Q: The target is protein GrpE from Actinomycetes, possibly a single domain of it: MQRERAEFVNYRNRAQREQERFRQHGIIDVLTALLPALDDIDRIREHSEMDDSFKAVAAKIDKAFEKFGVEKFGEKGEEFDPTKHEAILHKPDAEAEKETVDTVVEAGYRIGDRVIRAARVVVASPQN
The starting design is a 63-residue minibinder: SREAIRRILDELSDYGLAANGERKLEMLIEEGDYEEVRRILRIFAEHQPEAREVAEELEREIQ

Folding the sequences together gives this model.
Amino acid sequence: MQRERAEFVNYRNRAQREQERFRQHGIIDVLTALLPALDDIDRIREHSEMDDSFKAVAAKIDKAFEKFGVEKFGEKGEEFDPTKHEAILHKPDAEAEKETVDTVVEAGYRIGDRVIRAARVVVASPQN
Amino acid sequence: SREAIRRILDELSDYGLAANGERKLEMLIEEGDYEEVRRILRIFAEHQPEAREVAEELEREIQ
């Protein structure tokens, strides 16, 4: 009786984990297809002429992905981490104490611990 | 030409363009996304002013 109950719980738990993996793969596929559009939104923000209506739409899109566990990363001031960031340029910086993201060329995206796309960045490197 | 583009990208590496940056620029040029190429080159030239003339040479080579 106790063994049969434990076997049922184990089967259910495996089935639930498999469903979550398939769901995550679907989210990754959609995110990957939308990356060019998300990047275009970032370019428009850089020009500082994004109107309030467009800002609201962009924020809703960000929130929608956030609900599915998607995290956007790669901002100036982040410590450089080669598992999350790809440097396109290393520049010396006498004031840097550690390798640090100076400029974001392209934002990174992850779901949990899984990096979907590394951020492409300019890295400020210590001169020591 | 492709030869000129490669030479210019190799020259930019002397100013700190990383291998990932070279690959990204090559991919964008092949896709015809020249506006993104120019954007990246402006960022590069802002951080490496000595490379500005070389970056401008690449811009002229693509259009």
Where do they meet?

A: Mostly on the target's strands, around Leu89, Lys91, Val105, Glu106 and Arg120, along with loop residue Ile88 and a helix bearing Arg43 and Glu46. The binder presents a loop and its second and third helices. Every effect described here is judged from a predicted complex, so structures and outcomes alike are computed, not measured.

Q: Would the I40M variant be a stronger or a weaker candidate for binding the target?

A: Weaker, the prediction suggests. Ile40, in the binder's third helix, rests against target Val105, whereas methionine only grazes Val105 and Ile88. A branched side chain probably fits this hydrophobic spot more snugly than a flexible one.

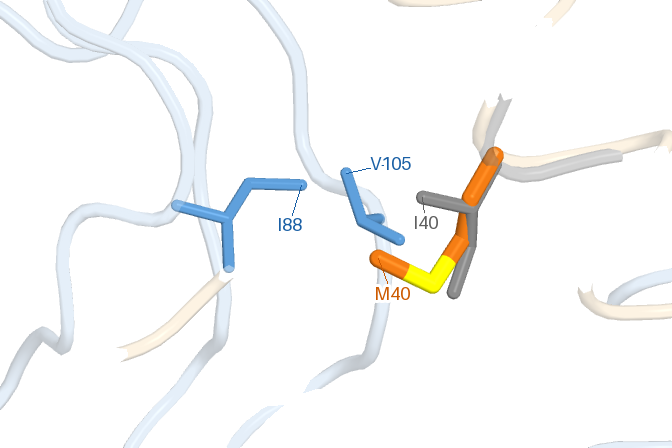
I40M beside target Ile88 and Val105, with the old side chain gray, the new one orange and target residues blue. Here and below, any dashes link polar atoms that lie close in one sampled model; the discussion ignores those that don't recur across predictions.

Q: Can R39E out-bind the running best, still the starting design?

A: No, it is predicted to fall short. Binder Arg39, on the same helix, lies against target Arg43, forms a salt bridge with Glu46 and hydrogen-bonds to the Val105 backbone. With glutamate, the binder has no reliable placement. Repulsion from target Glu46 is one possible cause.

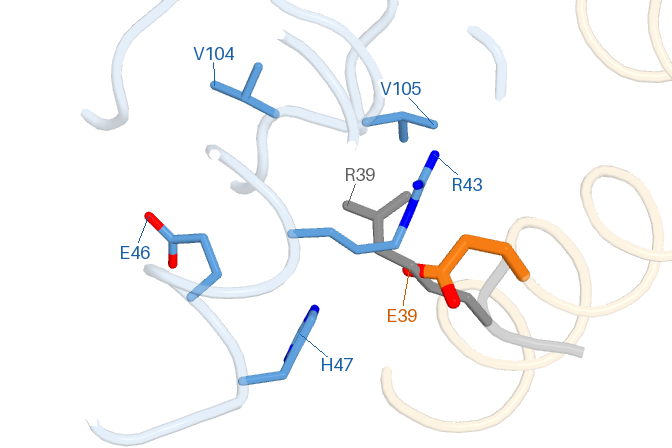
R39E with target Arg43, Glu46 and Val105.

Q: What's the binding outcome of H47M?

A: A predicted reduction. Binder His47, late in the third helix, sits against target Leu89, Lys91 and Val122 and hydrogen-bonds to Lys91 and Thr103. Methionine keeps contact with Leu89 and Lys91 but loses Val122 and the hydrogen bonds, suggesting that hydrophobic bulk cannot replace the polar ring.

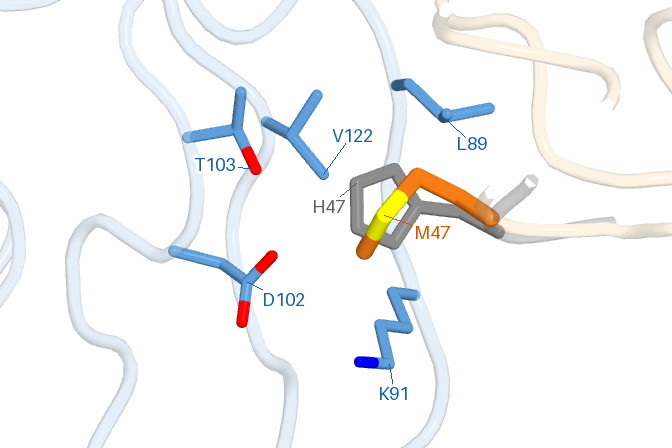
H47M with target Leu89, Lys91, Thr103 and Val122.

Q: Would S13R/L17M/A18P make a stronger or a weaker candidate?

A: Much weaker, as modelled, with no dependable binding position. Binder Ser13, in the first helix, has no steady target contact. In the loop, Leu17 brushes target Ile88 and Leu89, while Ala18 rests on Ile88 and shares a backbone hydrogen bond with it. Proline lacks a backbone NH and could disrupt that pairing, but no mutation is isolated here.

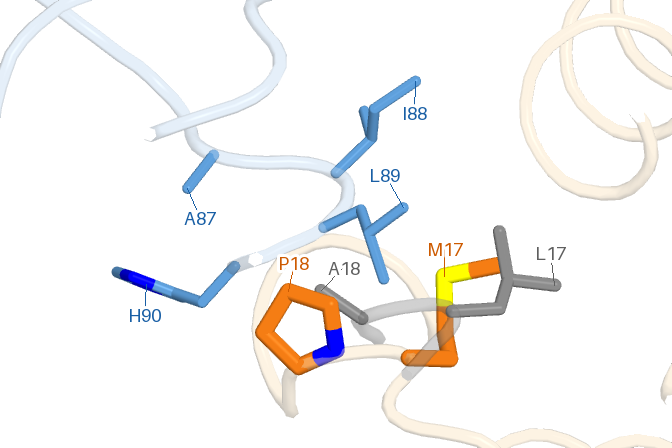
A18P and L17M near target Ala87, Ile88, Leu89 and His90.

Q: Can G16V out-bind the running best?

A: No, it is expected to fall far short. Gly16, in the binder's loop, skims target Ile88, Leu89 and His90, and with valine the complex becomes uncertain. The loop may need glycine's small size or its unusual backbone freedom.

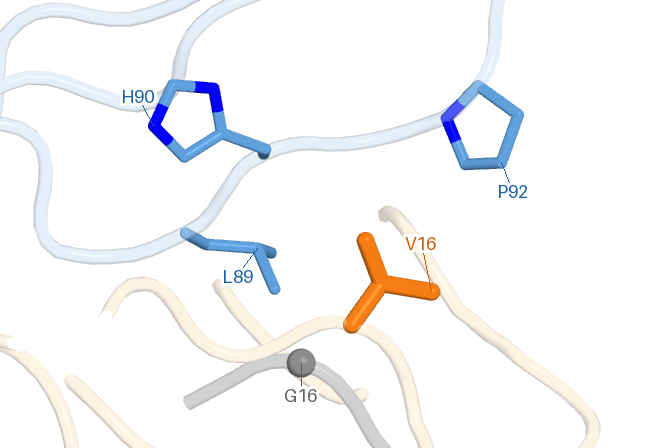
G16V near target Leu89, His90 and Pro92.

Q: What's the binding outcome of E36R/I40V/Q48K?

A: A computed reduction. In the binder's third helix, Glu36 forms a salt bridge with target Arg43, though it lies near the like-charged Glu106. Arginine instead pairs with target Asp40 and touches target Pro36, hydrogen-bonding to its backbone. Binder Val40 only skims Val105 and Ile88, while Lys48, just past the helix, meets target Leu89 as glutamine does. The lost bridge or looser packing could be responsible.

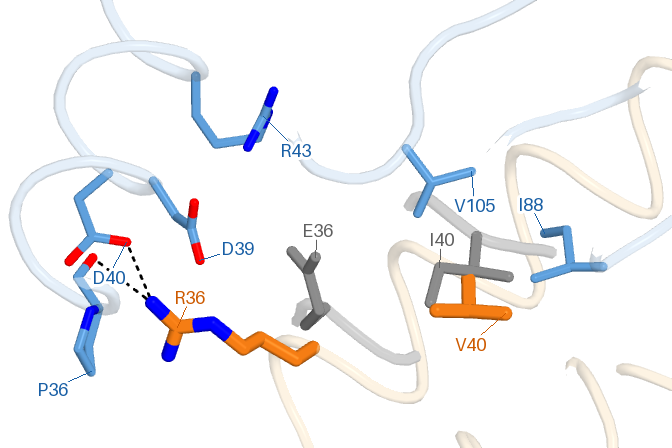
E36R and I40V with target Pro36, Asp40, Arg43, Ile88 and Val105.

Q: Would F44W be a stronger or a weaker candidate?

A: Weaker, by prediction. Phe44, in the binder's third helix, leans on target Leu89. Tryptophan does too, but binder His47 and Gln48 lose their contact with that leucine. The larger ring may crowd its neighbors.

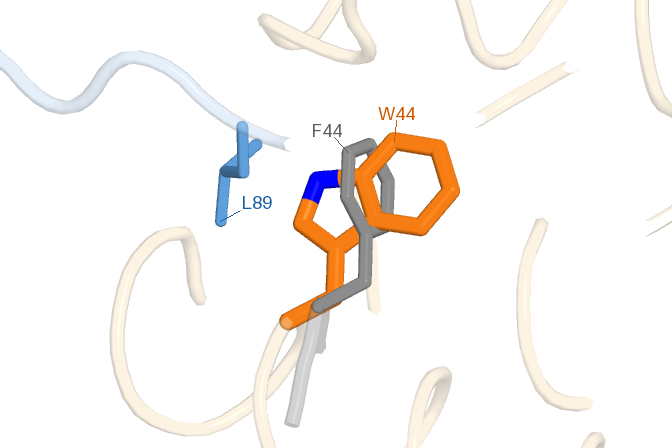
F44W beside target Leu89.

Q: Can Y15S/N20L/K24F out-bind the running best?

A: No, it is predicted to fall well short, and its placement is unresolved. Binder Tyr15, in the first helix, lightly touches target Leu89. In the second helix, Asn20 grazes target Glu86 and Ala87, while Lys24 lies against Arg120 and forms a salt bridge with Glu106. Hydrophobic replacements plausibly suit this charged patch poorly, though the mutations' effects cannot be separated.

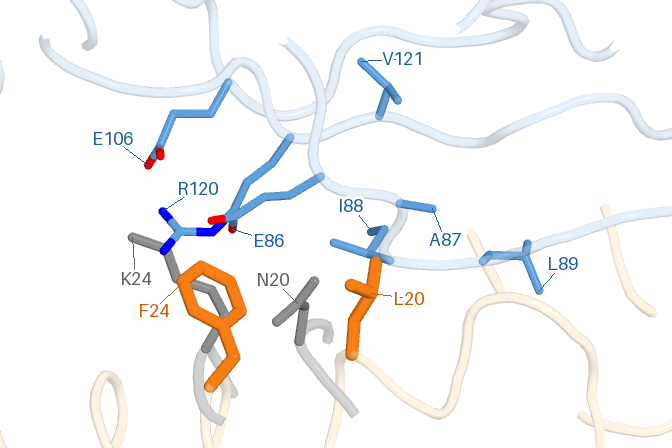
K24F and N20L, laid onto the earlier design's pose, with target Glu86, Ala87, Glu106 and Arg120.

Q: What's the binding outcome of R39Y?

A: No meaningful shift is predicted, so the starting design stays. Tyrosine still lies against target Arg43, without the Glu46 salt bridge or the Val105 backbone bond. Relief from having two positive charges together may offset those losses. Given the glutamate result, binder position 39 seems to tolerate a neutral ring better than a negative charge.

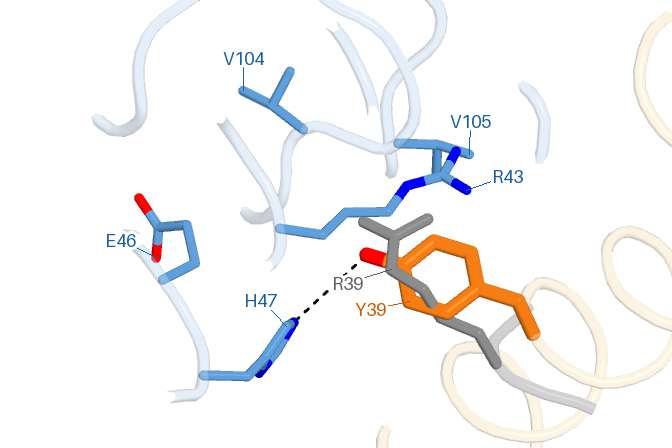
R39Y with target Arg43, Glu46 and Val105.

Q: Would I8N be a stronger or a weaker candidate?

A: Stronger, the prediction says, and it becomes the running best. Neither side chain at this first-helix position steadily touches the target, so direct contacts don't explain the gain. Elsewhere, binder Asn20 gains a hydrogen bond to the target's Ala87 backbone, binder Glu36 moves away from target Glu106, and binder His47 and Gln48 leave target Leu89. The binder may settle slightly differently.

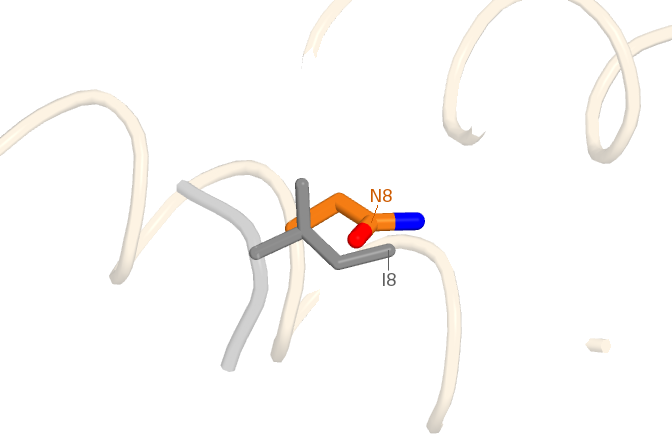
I8N, with no target residue close enough to be drawn.

Q: Can N20R out-bind the running best, which now carries Asn8?

A: No, it falls short in the prediction. Binder Asn20 rests on target Glu86 and bonds to the Ala87 backbone. Arginine trades that bond for a salt bridge with Glu86. Binder Gly16 gains a backbone bond with target His90 and binder His47 regains Leu89, but binder Glu36 again approaches target Glu106. A long, positive side chain may be awkward with target Arg120 nearby.

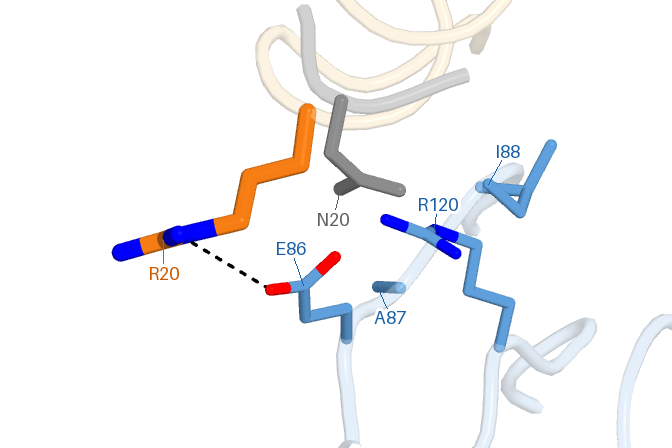
N20R with target Glu86, Ala87 and Arg120.

Q: What's the binding outcome of H47Y?

A: A large predicted reduction. Binder His47 now hydrogen-bonds to target Lys91 and Thr103 and nestles against Lys91 and Val122. With tyrosine, no trustworthy arrangement emerges. Its longer ring probably cannot reproduce histidine's hydrogen-bond geometry.

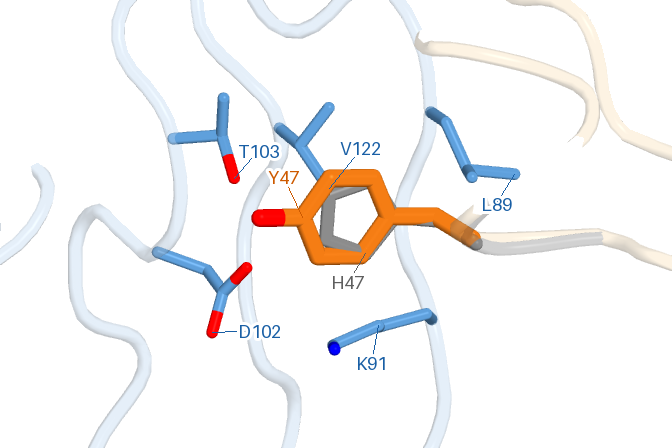
H47Y, laid onto the earlier design's pose, with target Lys91, Thr103 and Val122.

Q: With Asn8 in place, would H47M be a stronger or a weaker candidate?

A: Far weaker, as computed. This time the methionine variant has no reliable position on the target. Both backgrounds point to histidine's bonds with target Lys91 and Thr103 as important, although the contacts don't explain why the loss is larger here.

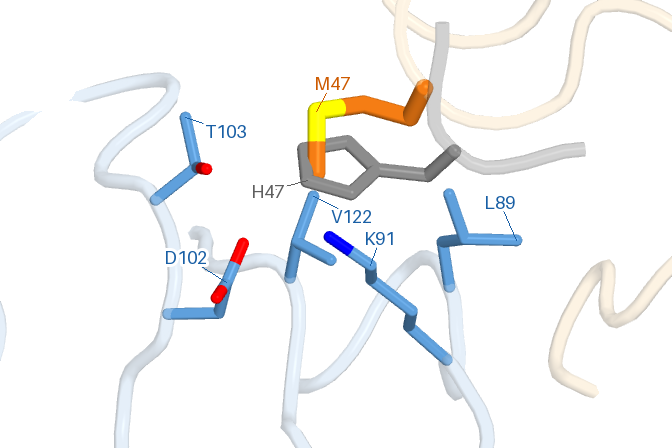
H47M with target Lys91, Thr103 and Val122.

Q: Can N20S out-bind the running best?

A: Yes, it is predicted to, and Ser20 joins Asn8 in the running best. Serine gives up asparagine's bond to the target's Ala87 backbone but stays against Glu86 and hydrogen-bonds to both Glu86 and Arg120, with a backbone bond to Arg120 as well. A small, neutral hydroxyl seems well suited to linking these oppositely charged residues.

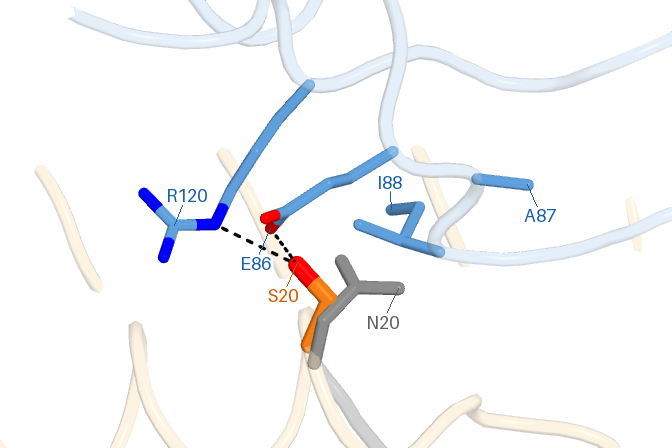
N20S with target Glu86, Ala87 and Arg120.

Q: What's the binding outcome of N8I/A18N/H47R?

A: A steep reduction, by prediction. The restored binder Ile8 has no steady target contact. Asn18 keeps alanine's contacts with target Ile88 and adds a bond to the Ala87 backbone. Arg47 forms a salt bridge with target Asp102, but loses histidine's hydrogen bonds and packing and sits near the positive Lys91. Binder Ser20 also loses its bonds to target Arg120. Earlier variants make both the reversion and the loss of histidine plausible contributors.

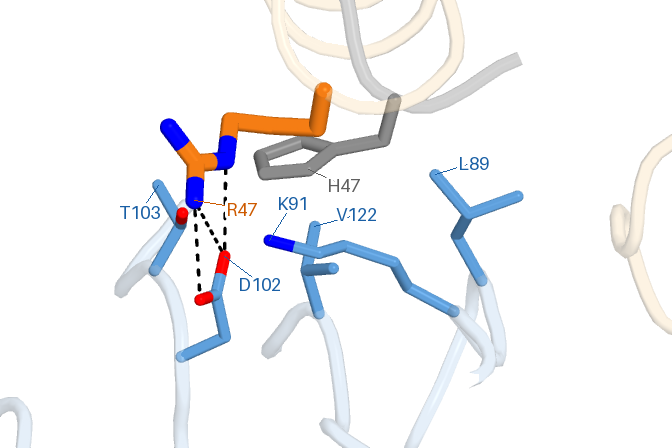
H47R with target Lys91, Asp102, Thr103 and Val122.

Q: Would Y15F/A18Q/K24R be a stronger or a weaker candidate?

A: Stronger, as modelled, and all three mutations are carried forward. Binder Phe15 grazes target Leu89 just as tyrosine does. Gln18 keeps the backbone bond and packing with target Ile88 and also reaches Ala87 and His90. Arg24 retains the salt bridge with target Glu106 and now lies against it, while remaining near the positive Arg117 and Arg120. Binder Ser20 loses its backbone bond to Arg120, and binder Glu36 nears Glu106. Broader packing may explain the gain, but no single mutation can be credited.

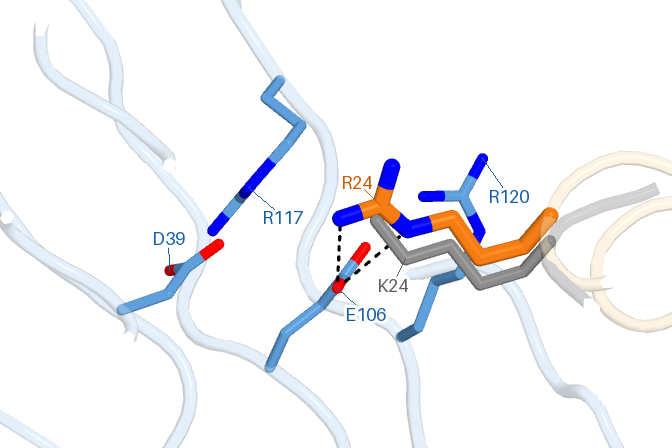
K24R with target Glu106, Arg117 and Arg120.

Q: Can R23F/R39S/I43F out-bind the running best?

A: No, it is expected to fall far short, with no credible docked arrangement. Binder Arg23, in the second helix, only brushes target Glu86. Arg39 lies against target Arg43 and bonds to the Val105 backbone, and binder Ile43, in the third helix, rests on Val105. Serine may be too short and phenylalanine too bulky at those third-helix positions, though the cause is not isolated.

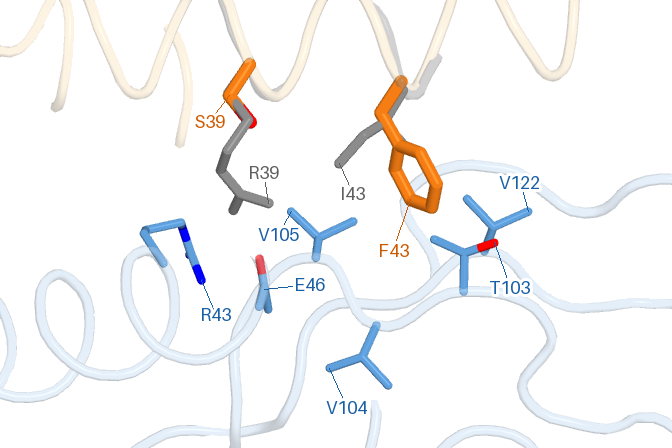
I43F and R39S, laid onto the earlier design's pose, with target Arg43, Glu46 and Val105.

Q: Which design is best overall?

A: The one carrying I8N/Y15F/A18Q/N20S/K24R. Its interface is confidently modelled, and it is predicted to bind far better than the start.
Its sequence is: SREAIRRNLDELSDFGLQASGERRLEMLIEEGDYEEVRRILRIFAEHQPEAREVAEELEREIQ

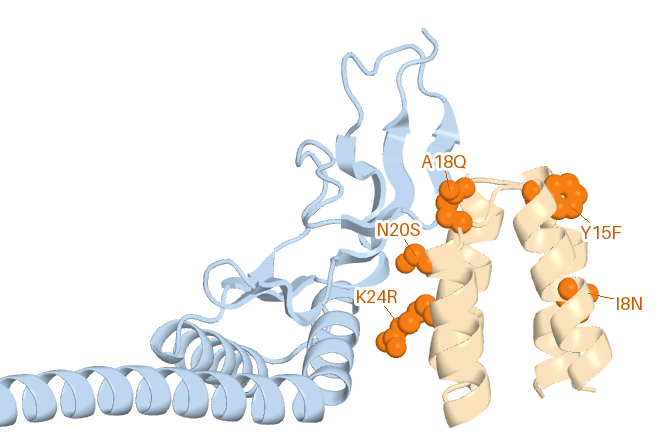
The final complex, with the target pale blue, the binder pale orange and side chains that differ from the start as orange spheres.

Q: What does this target want from a binder?

A: The predictions favor a close hydrophobic fit bordered by well-placed hydrogen bonds. Binder Ile40 and Ile43 cover target Val105, Phe44 covers Leu89, and His47 bonds to Lys91 and Thr103. The binder's loop does best with glycine at 16 and a residue at 18 whose backbone pairs with target Ile88, glutamine in the best design.

At the charged edge, they favor a small hydroxyl at binder position 20, between target Glu86 and Arg120. The best design also keeps a positive side chain at 24 for target Glu106 and a negative one at 36 for target Arg43. Binder position 39 accepts arginine or tyrosine, and asparagine is favored at 8, away from the interface.

The predictions argue against replacing binder His47, against larger side chains at 16 or 44, and against methionine at 40, glutamate at 39 or arginine at 20. A new salt bridge alone is no guarantee of better predicted binding.